Q: The target is an excisionase from Comamonadaceae, possibly just one domain of it: MDAGALMRSRVAARFRGDERVIVVNAARFVTVELAGTITGLGSNAVRKRIERGIWLEDVHWRRAHDGRIWIDMKAVERWIEQSP

The starting binder is a nanobody: EVQLVESGGGLVQAGGSLRLSCAASGFTIINSQLYWYRQAPGKEREWVAAINTEDYEVYADSVKGRFTISRDNSKNTVYLQMNSLKPEDTAVYYCNVKRLFEDGGSKRYWGQGTQVTVSS

This is the structural model for those sequences.
């Protein structure tokens, strides 16, 4: 198993017929970079939403013990659903 | 000097309503993120409601549909309307303002809190 396949195997596997389907259970809290990838916004746009006060601290994001910013994808998804 | 003064707390029967106010002085709240938090005895402080700089409102699941956050920039005040109160809502309620500065910095300010007690 190559390193890329190992990284991809962090998730539950399912079958649909003869085809193996890898199901990724996204972590609720992700890095800014991963949130940018998941949403399709890119990491710069995520950082701008934080900087401009669009995404709220303790709601959409929080600063972890080590100083890193973690995005709450549950909160972000609700924000997307409520956007016109 | 920056100050946040909460008011409107008290004792109320379950099913009742209260309106909390948080008056800010020393700065204007126009460019601020505004929050209400609460802390019940023996528990960690938790956020309850927030309103961003573009008036997007967000609520904790436990209060959604019952509580409404609002702001009045002309009075430099943020409000929390609490309806259909439950004993589980008993806590000290804190106003919190995250002030955003033009240089990209920010600072959070806390009020002293106001007690809300909901009797069954």
């Amino acid at each position: 198993m190559d390193a890329g396949a190992l990284m991809r195997s962090r998730v539950a596997a399912r079958f649909r017929g003869d085809e193996r389907v890898i199901v990724v259970n996204a972590a609720r809290f992700v890095t800014v970079e991963l949130a940018g990838t998941i949403t399709g916004l890119g990491s710069n746009a995520v950082r701008k939403r934080i900087e401009r006060g669009i995404w709220l601290e303790d709601v959409h994001w929080r600063r972890a013990h080590d100083g890193r910013i973690w995005i709450d994808m549950k909160a972000v998804e609700r924000w997307i659903e409520q956007s016109p | 000097e920056v100050q946040l003064v909460e008011s409107g707390g008290g004792l109320v029967q379950a099913g009742g309503s209260l309106r909390l106010s948080c008056a800010a002085s020393g700065f204007t709240i126009i460019n601020s993120q505004l929050y209400w938090y609460r802390q019940a005895p023996g528990k960690e402080r938790e956020w309850v409601a927030a309103i961003n700089t573009e008036d997007y409102e967000v609520y904790a699941d436990s209060v959604k549909g019952r509580f409404t956050i609002s702001r009045d920039n002309s009075k430099n005040t943020v409000y929390l309307q609490m309806n259909s109160l439950k004993p589980e809502d008993t806590a000290v309620y804190y106003c919190n303002v995250k002030r955003l500065f033009e240089d990209g910095g920010s600072k959070r300010y806390w009020g002293q809190g106001t007690q809300v007690t909901v009797s069954s």

Where do they meet?

A: Mainly along the target's loop from Gly53 to His60, with nearby helices contributing Arg52, Arg78, Trp79 and Gln82. The binder's CDR1 and CDR2 lie against the loop's backbone and its hydrophobic Ile54, Leu56 and Val59, while CDR3 and framework residues meet the acidic Glu57 and Asp58. Numbering runs sequentially along each chain, not by an antibody scheme.

All structures and binding outcomes here are computed, not measured. Each step tests a change to the binder against the reference, the best design so far.

Q: Does predicted binding survive N52L intact?

A: No, it weakens sharply. The binder's Asn52, in CDR2, hydrogen-bonds to the backbone of target Ile54 and rests against target Leu56. Leucine is similar in size but cannot make that bond, and no reliable pose emerges, which suggests the amide helps anchor CDR2.

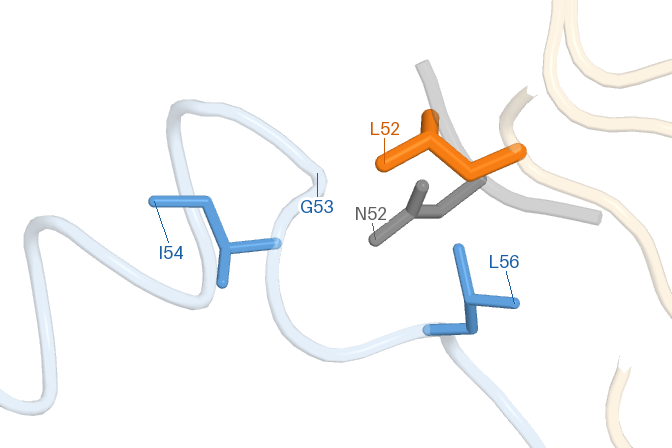
N52L near target Gly53, Ile54 and Leu56, with the old side chain gray, the new one orange and target residues blue. Each close-up shows one of several predicted models, with close polar atoms joined by dashes; only those that persist from model to model count as bonds in the text.

Q: What's the verdict on Y56I?

A: Favourable: predicted binding improves. In CDR2, the binder's Tyr56 lies against target His60, Trp79 and Gln82, hydrogen-bonding to the last. Isoleucine only grazes Gln82, but binder Thr53 gains packing and hydrogen bonds with target Gly53. Losing the ring may let CDR2 settle closer to the target loop. Y56I joins the reference.

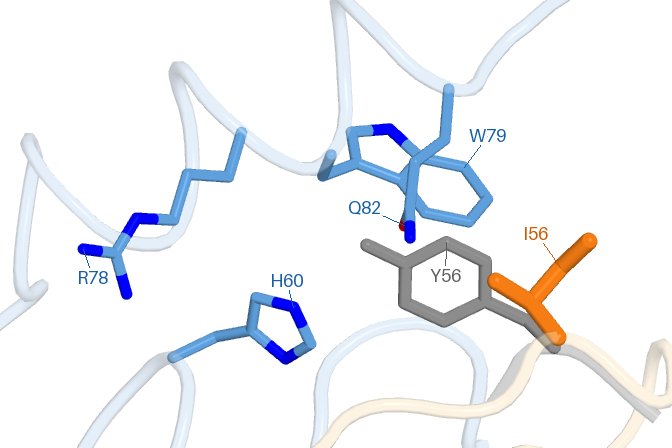
Y56I with target His60, Arg78, Trp79 and Gln82.

Q: Would swapping the reference for the N52F variant improve our hit?

A: No, it is a large predicted setback. The binder's Asn52 now fits against both target Ile54 and Leu56, keeping its backbone bond. Phenylalanine adds bulk without a hydrogen-bonding group, and the complex has no dependable pose. Hydrophobic neighbours apparently do not make this a hydrophobic pocket.

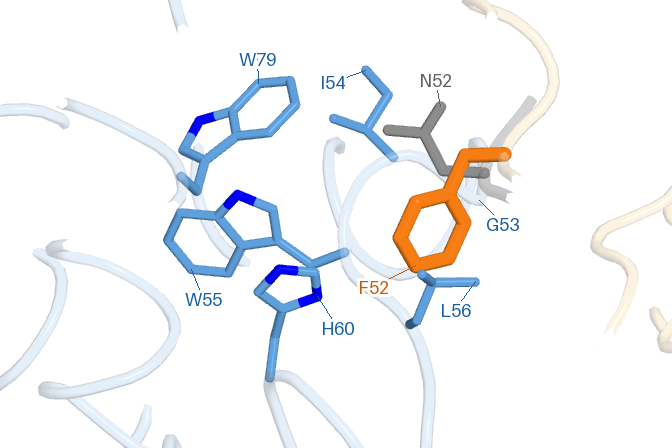
N52F, laid onto the earlier design's pose, with target Gly53, Ile54, Trp55, Leu56, His60 and Trp79.

Q: Briefly: T53E and binding?

A: The prediction is that it badly impairs it. The binder's Thr53, in CDR2, hydrogen-bonds to the backbone of target Arg52 and Gly53, and the two main chains also bond directly. Glutamate leaves the placement uncertain. It is probably too long for so close an approach, and lacks threonine's hydroxyl donor.

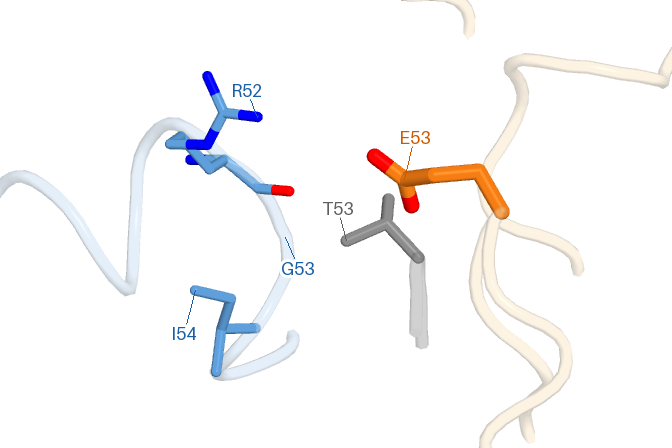
T53E beside target Arg52, Gly53 and Ile54.

Q: Does modelled binding survive V58Y intact?

A: No, it falls steeply. The binder's Val58, in CDR2, touches only target Val59, while tyrosine also reaches Leu56, His60 and Trp79. However, binder Gln33 loses its bond to the target's Trp55 backbone, and binder Trp47 loses its hold on target Asp58. The extra packing may come at the expense of fit elsewhere.

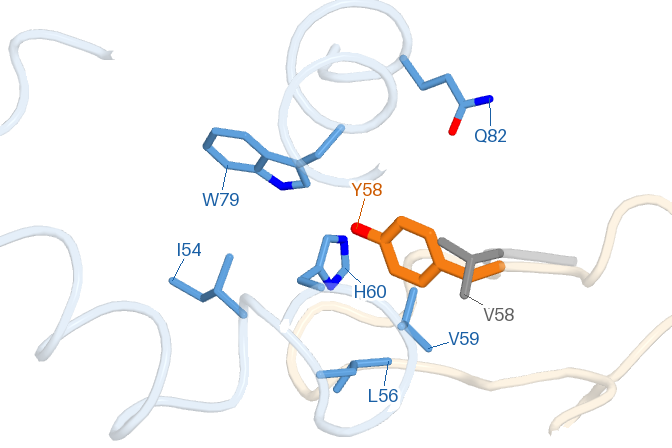
V58Y among target Ile54, Leu56, Val59, His60, Trp79 and Gln82.

Q: What's the verdict on Y35W?

A: Favourable, with stronger computed binding. Like the tyrosine, tryptophan at this CDR1 position covers target Leu56 and Glu57 and hydrogen-bonds to the Glu57 backbone. Binder Ala50 loses touch with Leu56, and binder Lys98 loses its salt bridge to Glu57. These contacts don't explain the gain, though the broader ring may fit better. Y35W is carried forward.

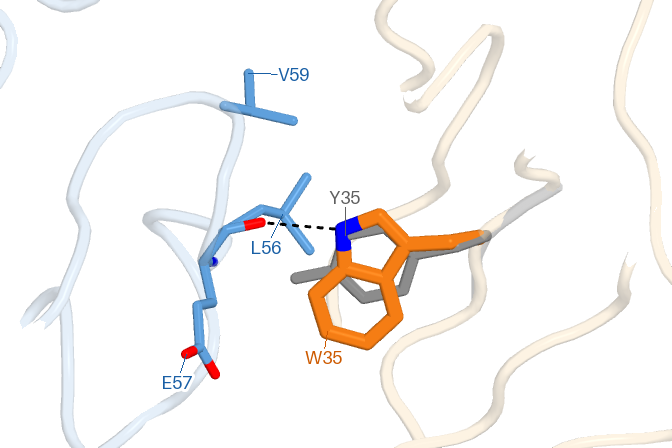
Y35W against target Leu56, Glu57 and Val59.

Q: Would the N52V variant be an improvement on the reference?

A: No, binding is expected to be far weaker. Valine cannot reproduce the bond from binder Asn52 to the target's Ile54 backbone, and no convincing pose is found. Since a small hydrophobic residue fares as poorly as larger ones, bulk alone seems not to be the problem.

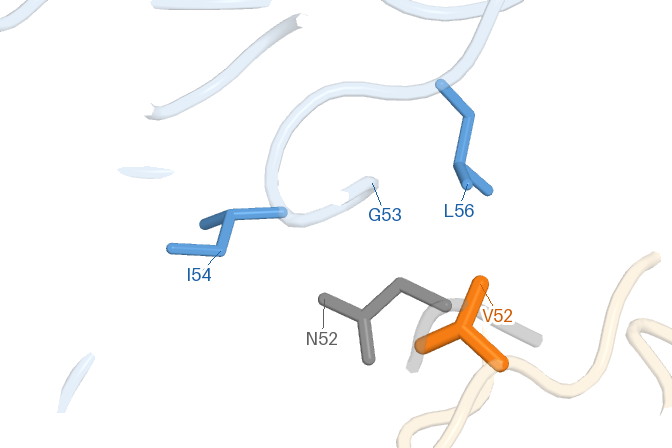
N52V near target Gly53, Ile54 and Leu56.

Q: Briefly: E54R and binding?

A: No real effect is predicted. Glutamate and arginine at this CDR2 position both lean on target Ile54. The contact probably uses the hydrocarbon stretch they share, leaving the charge unimportant. The reference keeps Glu54.

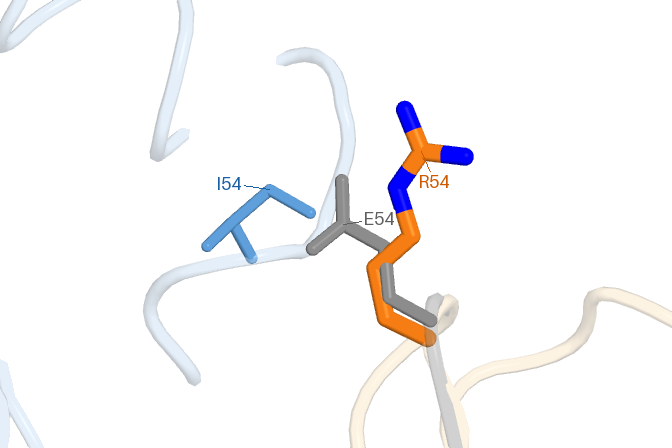
E54R beside target Ile54.

Q: Does binding come through N52D intact?

A: No, it is predicted to weaken greatly. Aspartate still touches target Leu56 but loses both the packing and the backbone bond with target Ile54. Next door, binder Thr53 lets go of target Gly53. Aspartate has asparagine's shape but carries a charge and lacks the amide NH2, so donating a hydrogen bond looks like the essential job here.

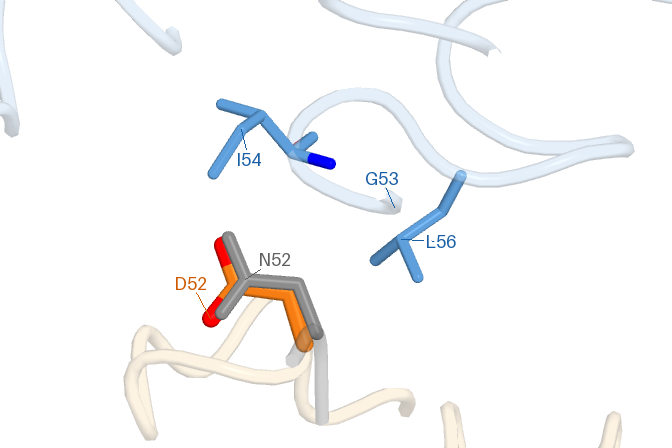
N52D with target Gly53, Ile54 and Leu56.

Q: What's the verdict on Q33Y?

A: Unfavourable, with much weaker modelled binding. The binder's Gln33, in CDR1, hydrogen-bonds to the backbone of target Gly53 and Trp55 and touches Gly53 and Leu56. Tyrosine keeps that packing, adds target Arg52, and bonds to the backbone of target Glu51, Arg52 and Gly53. The Trp55 bond goes, as does one from binder Thr53 to Gly53. The ring may intrude on CDR2's grip, though the contacts hardly explain so large a drop.

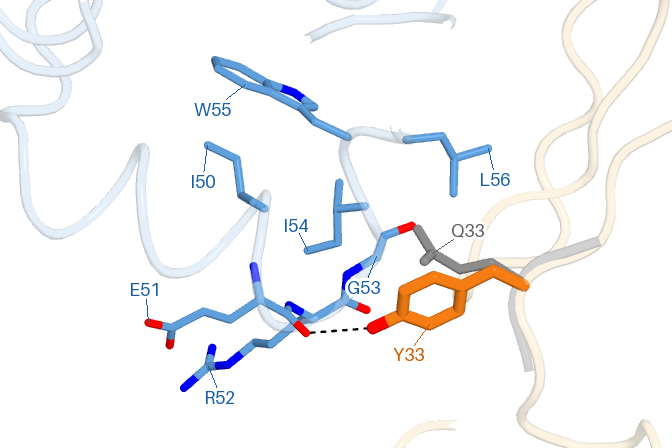
Q33Y along the target stretch from Ile50 to Leu56.

Q: Would swapping the reference for the R108I variant help?

A: No, it is a predicted setback. The binder's Arg108, in CDR3, lies against target Glu57 and forms a salt bridge with it, whereas isoleucine makes no lasting contact. Binder Trp35 picks up target Val59 but loses its Glu57 backbone bond. Binder Gln33 also loses its bond to target Trp55, and binder Tyr37 its packing on target Asp58. A polar partner for Glu57 may steady this whole region.

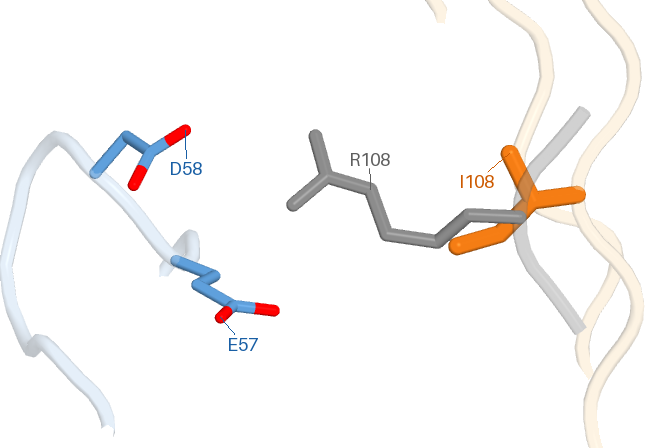
R108I near target Glu57 and Asp58.

Q: Briefly: V58F and binding?

A: It improves it, by the prediction. Phenylalanine extends the binder's contact from target Val59 to Leu56, His60 and Trp79, a largely hydrophobic patch well suited to a ring. Binder Gln33 gives up its backbone bonds to target Gly53 and Trp55, but binder Trp47 keeps its hold on target Asp58, unlike with V58Y. Tyrosine's hydroxyl might explain that difference, but V58Y came before Y35W, so the comparison isn't clean. V58F enters the reference.

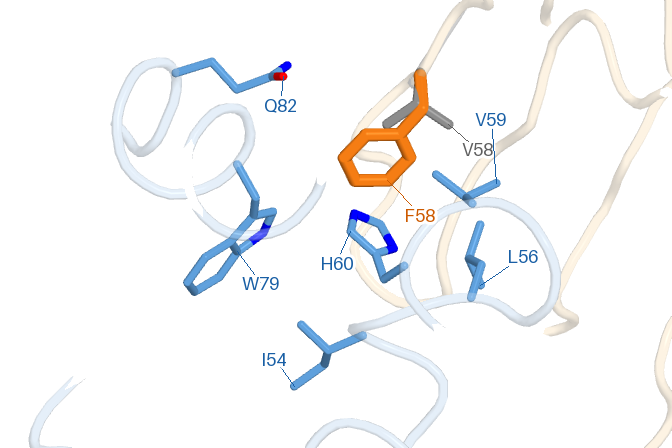
V58F among target Ile54, Leu56, Val59, His60, Trp79 and Gln82.

Q: Does predicted binding survive T53E on this new reference?

A: No, it drops heavily. Glutamate merely brushes target Arg52 and Gly53, losing threonine's backbone bonds and forming no salt bridge with the arginine. Binder Asn52 shifts its bond from target Ile54 to Gly53, and binder Gln33 comes away from Gly53. The longer side chain seems to push CDR2 out of place.

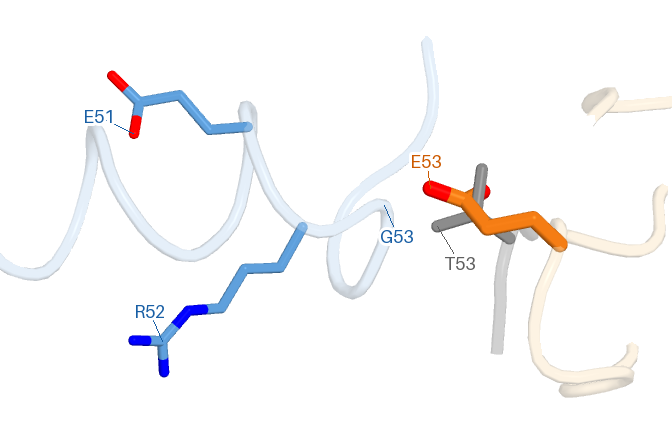
T53E, with the old binder laid onto the new pose, near target Glu51, Arg52 and Gly53.

Q: What's the verdict on W35V?

A: Unfavourable: computed binding is far weaker. Valine keeps none of the tryptophan's contacts with target Leu56 and Glu57, and binder Trp47 loses target Asp58. Binder Lys98 regains its salt bridge to Glu57, without making up the loss. Valine is probably too short to reach the target loop.

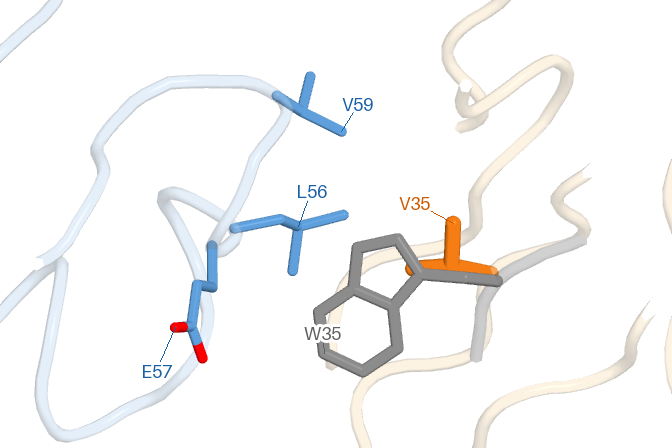
W35V facing target Leu56, Glu57 and Val59.

Q: Would swapping the reference for the W35Y variant improve our hit?

A: No, it is a major predicted setback. Tyrosine keeps the Leu56 contact and the Glu57 backbone bond on the target, but no longer packs against Glu57. Salt bridges from binder Lys98 to Glu57 and binder Arg108 to target Asp58 don't compensate. Both variants pairing binder Tyr35 with a ring at position 58 fare badly, hinting that such a ring needs Trp35 alongside it.

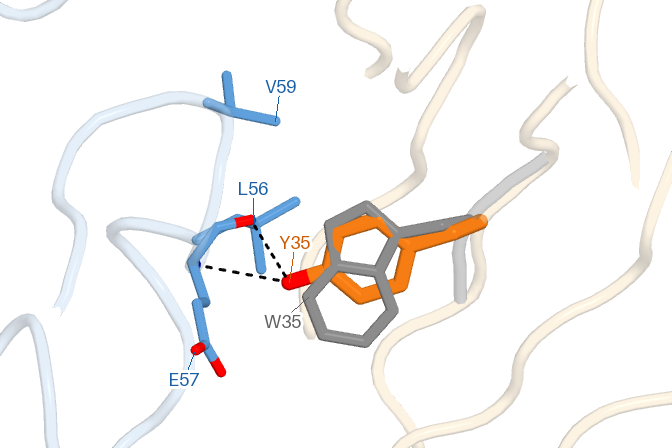
W35Y against target Leu56, Glu57 and Val59.

Q: Briefly: R108Y and binding?

A: Essentially no effect in the model. Tyrosine replaces the salt bridge to target Glu57 with a hydrogen bond. Taken with R108I, this suggests the position needs a polar group that reaches Glu57, though not necessarily a charge. The reference keeps Arg108.

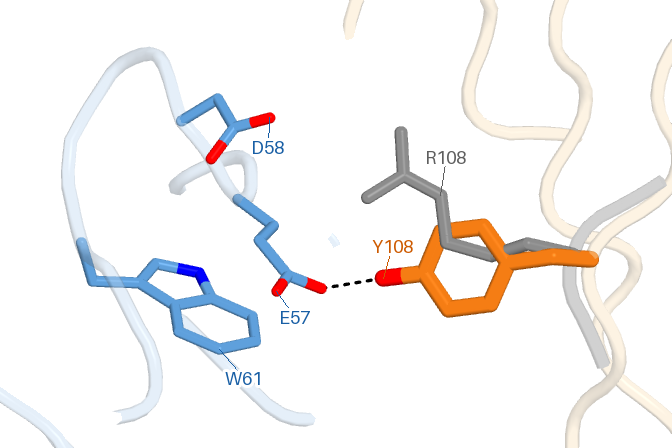
R108Y with target Glu57, Asp58 and Trp61.

Q: Does binding survive T53Y intact?

A: No, it is expected to weaken severely. Tyrosine spreads over target Arg52, Gly53 and Ile54 but makes none of threonine's backbone bonds, and binder Glu54 loses contact with target Ile54. As with glutamate, a larger residue probably holds the two main chains apart.

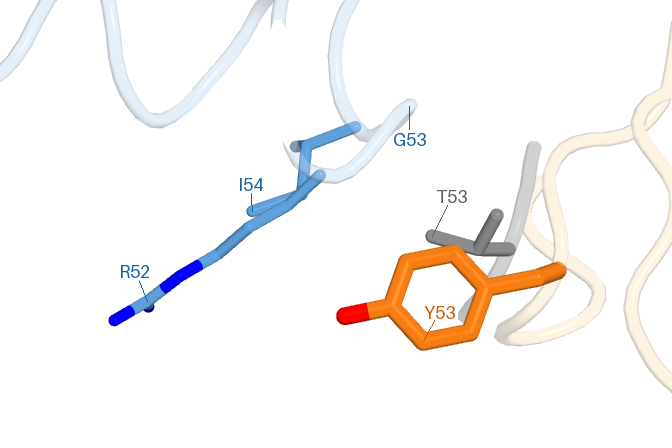
T53Y over target Arg52, Gly53 and Ile54.

Q: Which design comes out best overall?

A: The one carrying Y35W, Y56I and V58F. It has a confidently modelled interface and far better predicted binding than the start: EVQLVESGGGLVQAGGSLRLSCAASGFTIINSQLWWYRQAPGKEREWVAAINTEDIEFYADSVKGRFTISRDNSKNTVYLQMNSLKPEDTAVYYCNVKRLFEDGGSKRYWGQGTQVTVSS

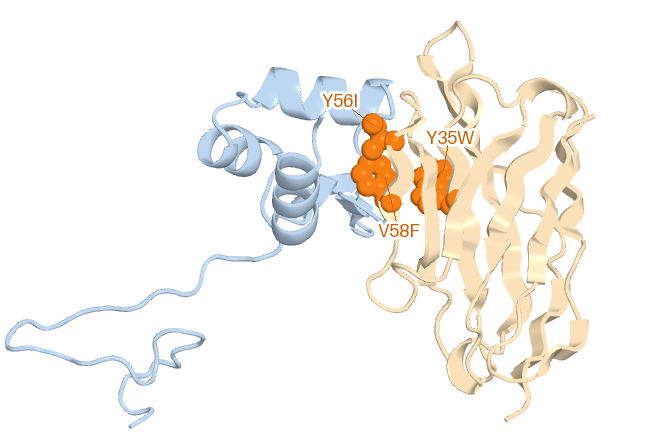
The whole final complex, with the target pale blue, the binder pale orange and the side chains that differ from the start as orange spheres.

Q: What does this target want from a binder?

A: The predictions favour close hydrogen bonding to the target loop's backbone, with rings covering its hydrophobic side chains. On the binder, that means Asn52 as a donor to target Ile54 and a small Thr53 against target Arg52 and Gly53. It also means Trp35 over target Leu56 and Glu57, and Phe58 on target Leu56, Val59, His60 and Trp79.

Binder position 108 prefers a polar partner for target Glu57, either arginine or tyrosine. Position 56 does better with isoleucine than tyrosine, and position 54 accepts either charge. The framework's Tyr37 and Trp47 hold target Asp58, and its Asp61 pairs with target Arg78, though these positions are untested.

The predictions argue against hydrophobic residues or aspartate at binder position 52, long or bulky ones at 53, valine or tyrosine at 35, isoleucine at 108, and tyrosine at 33 or, at least alongside Tyr35, at 58. Extra packing or salt bridges are not expected to help when they cost the binder its close fit to the loop.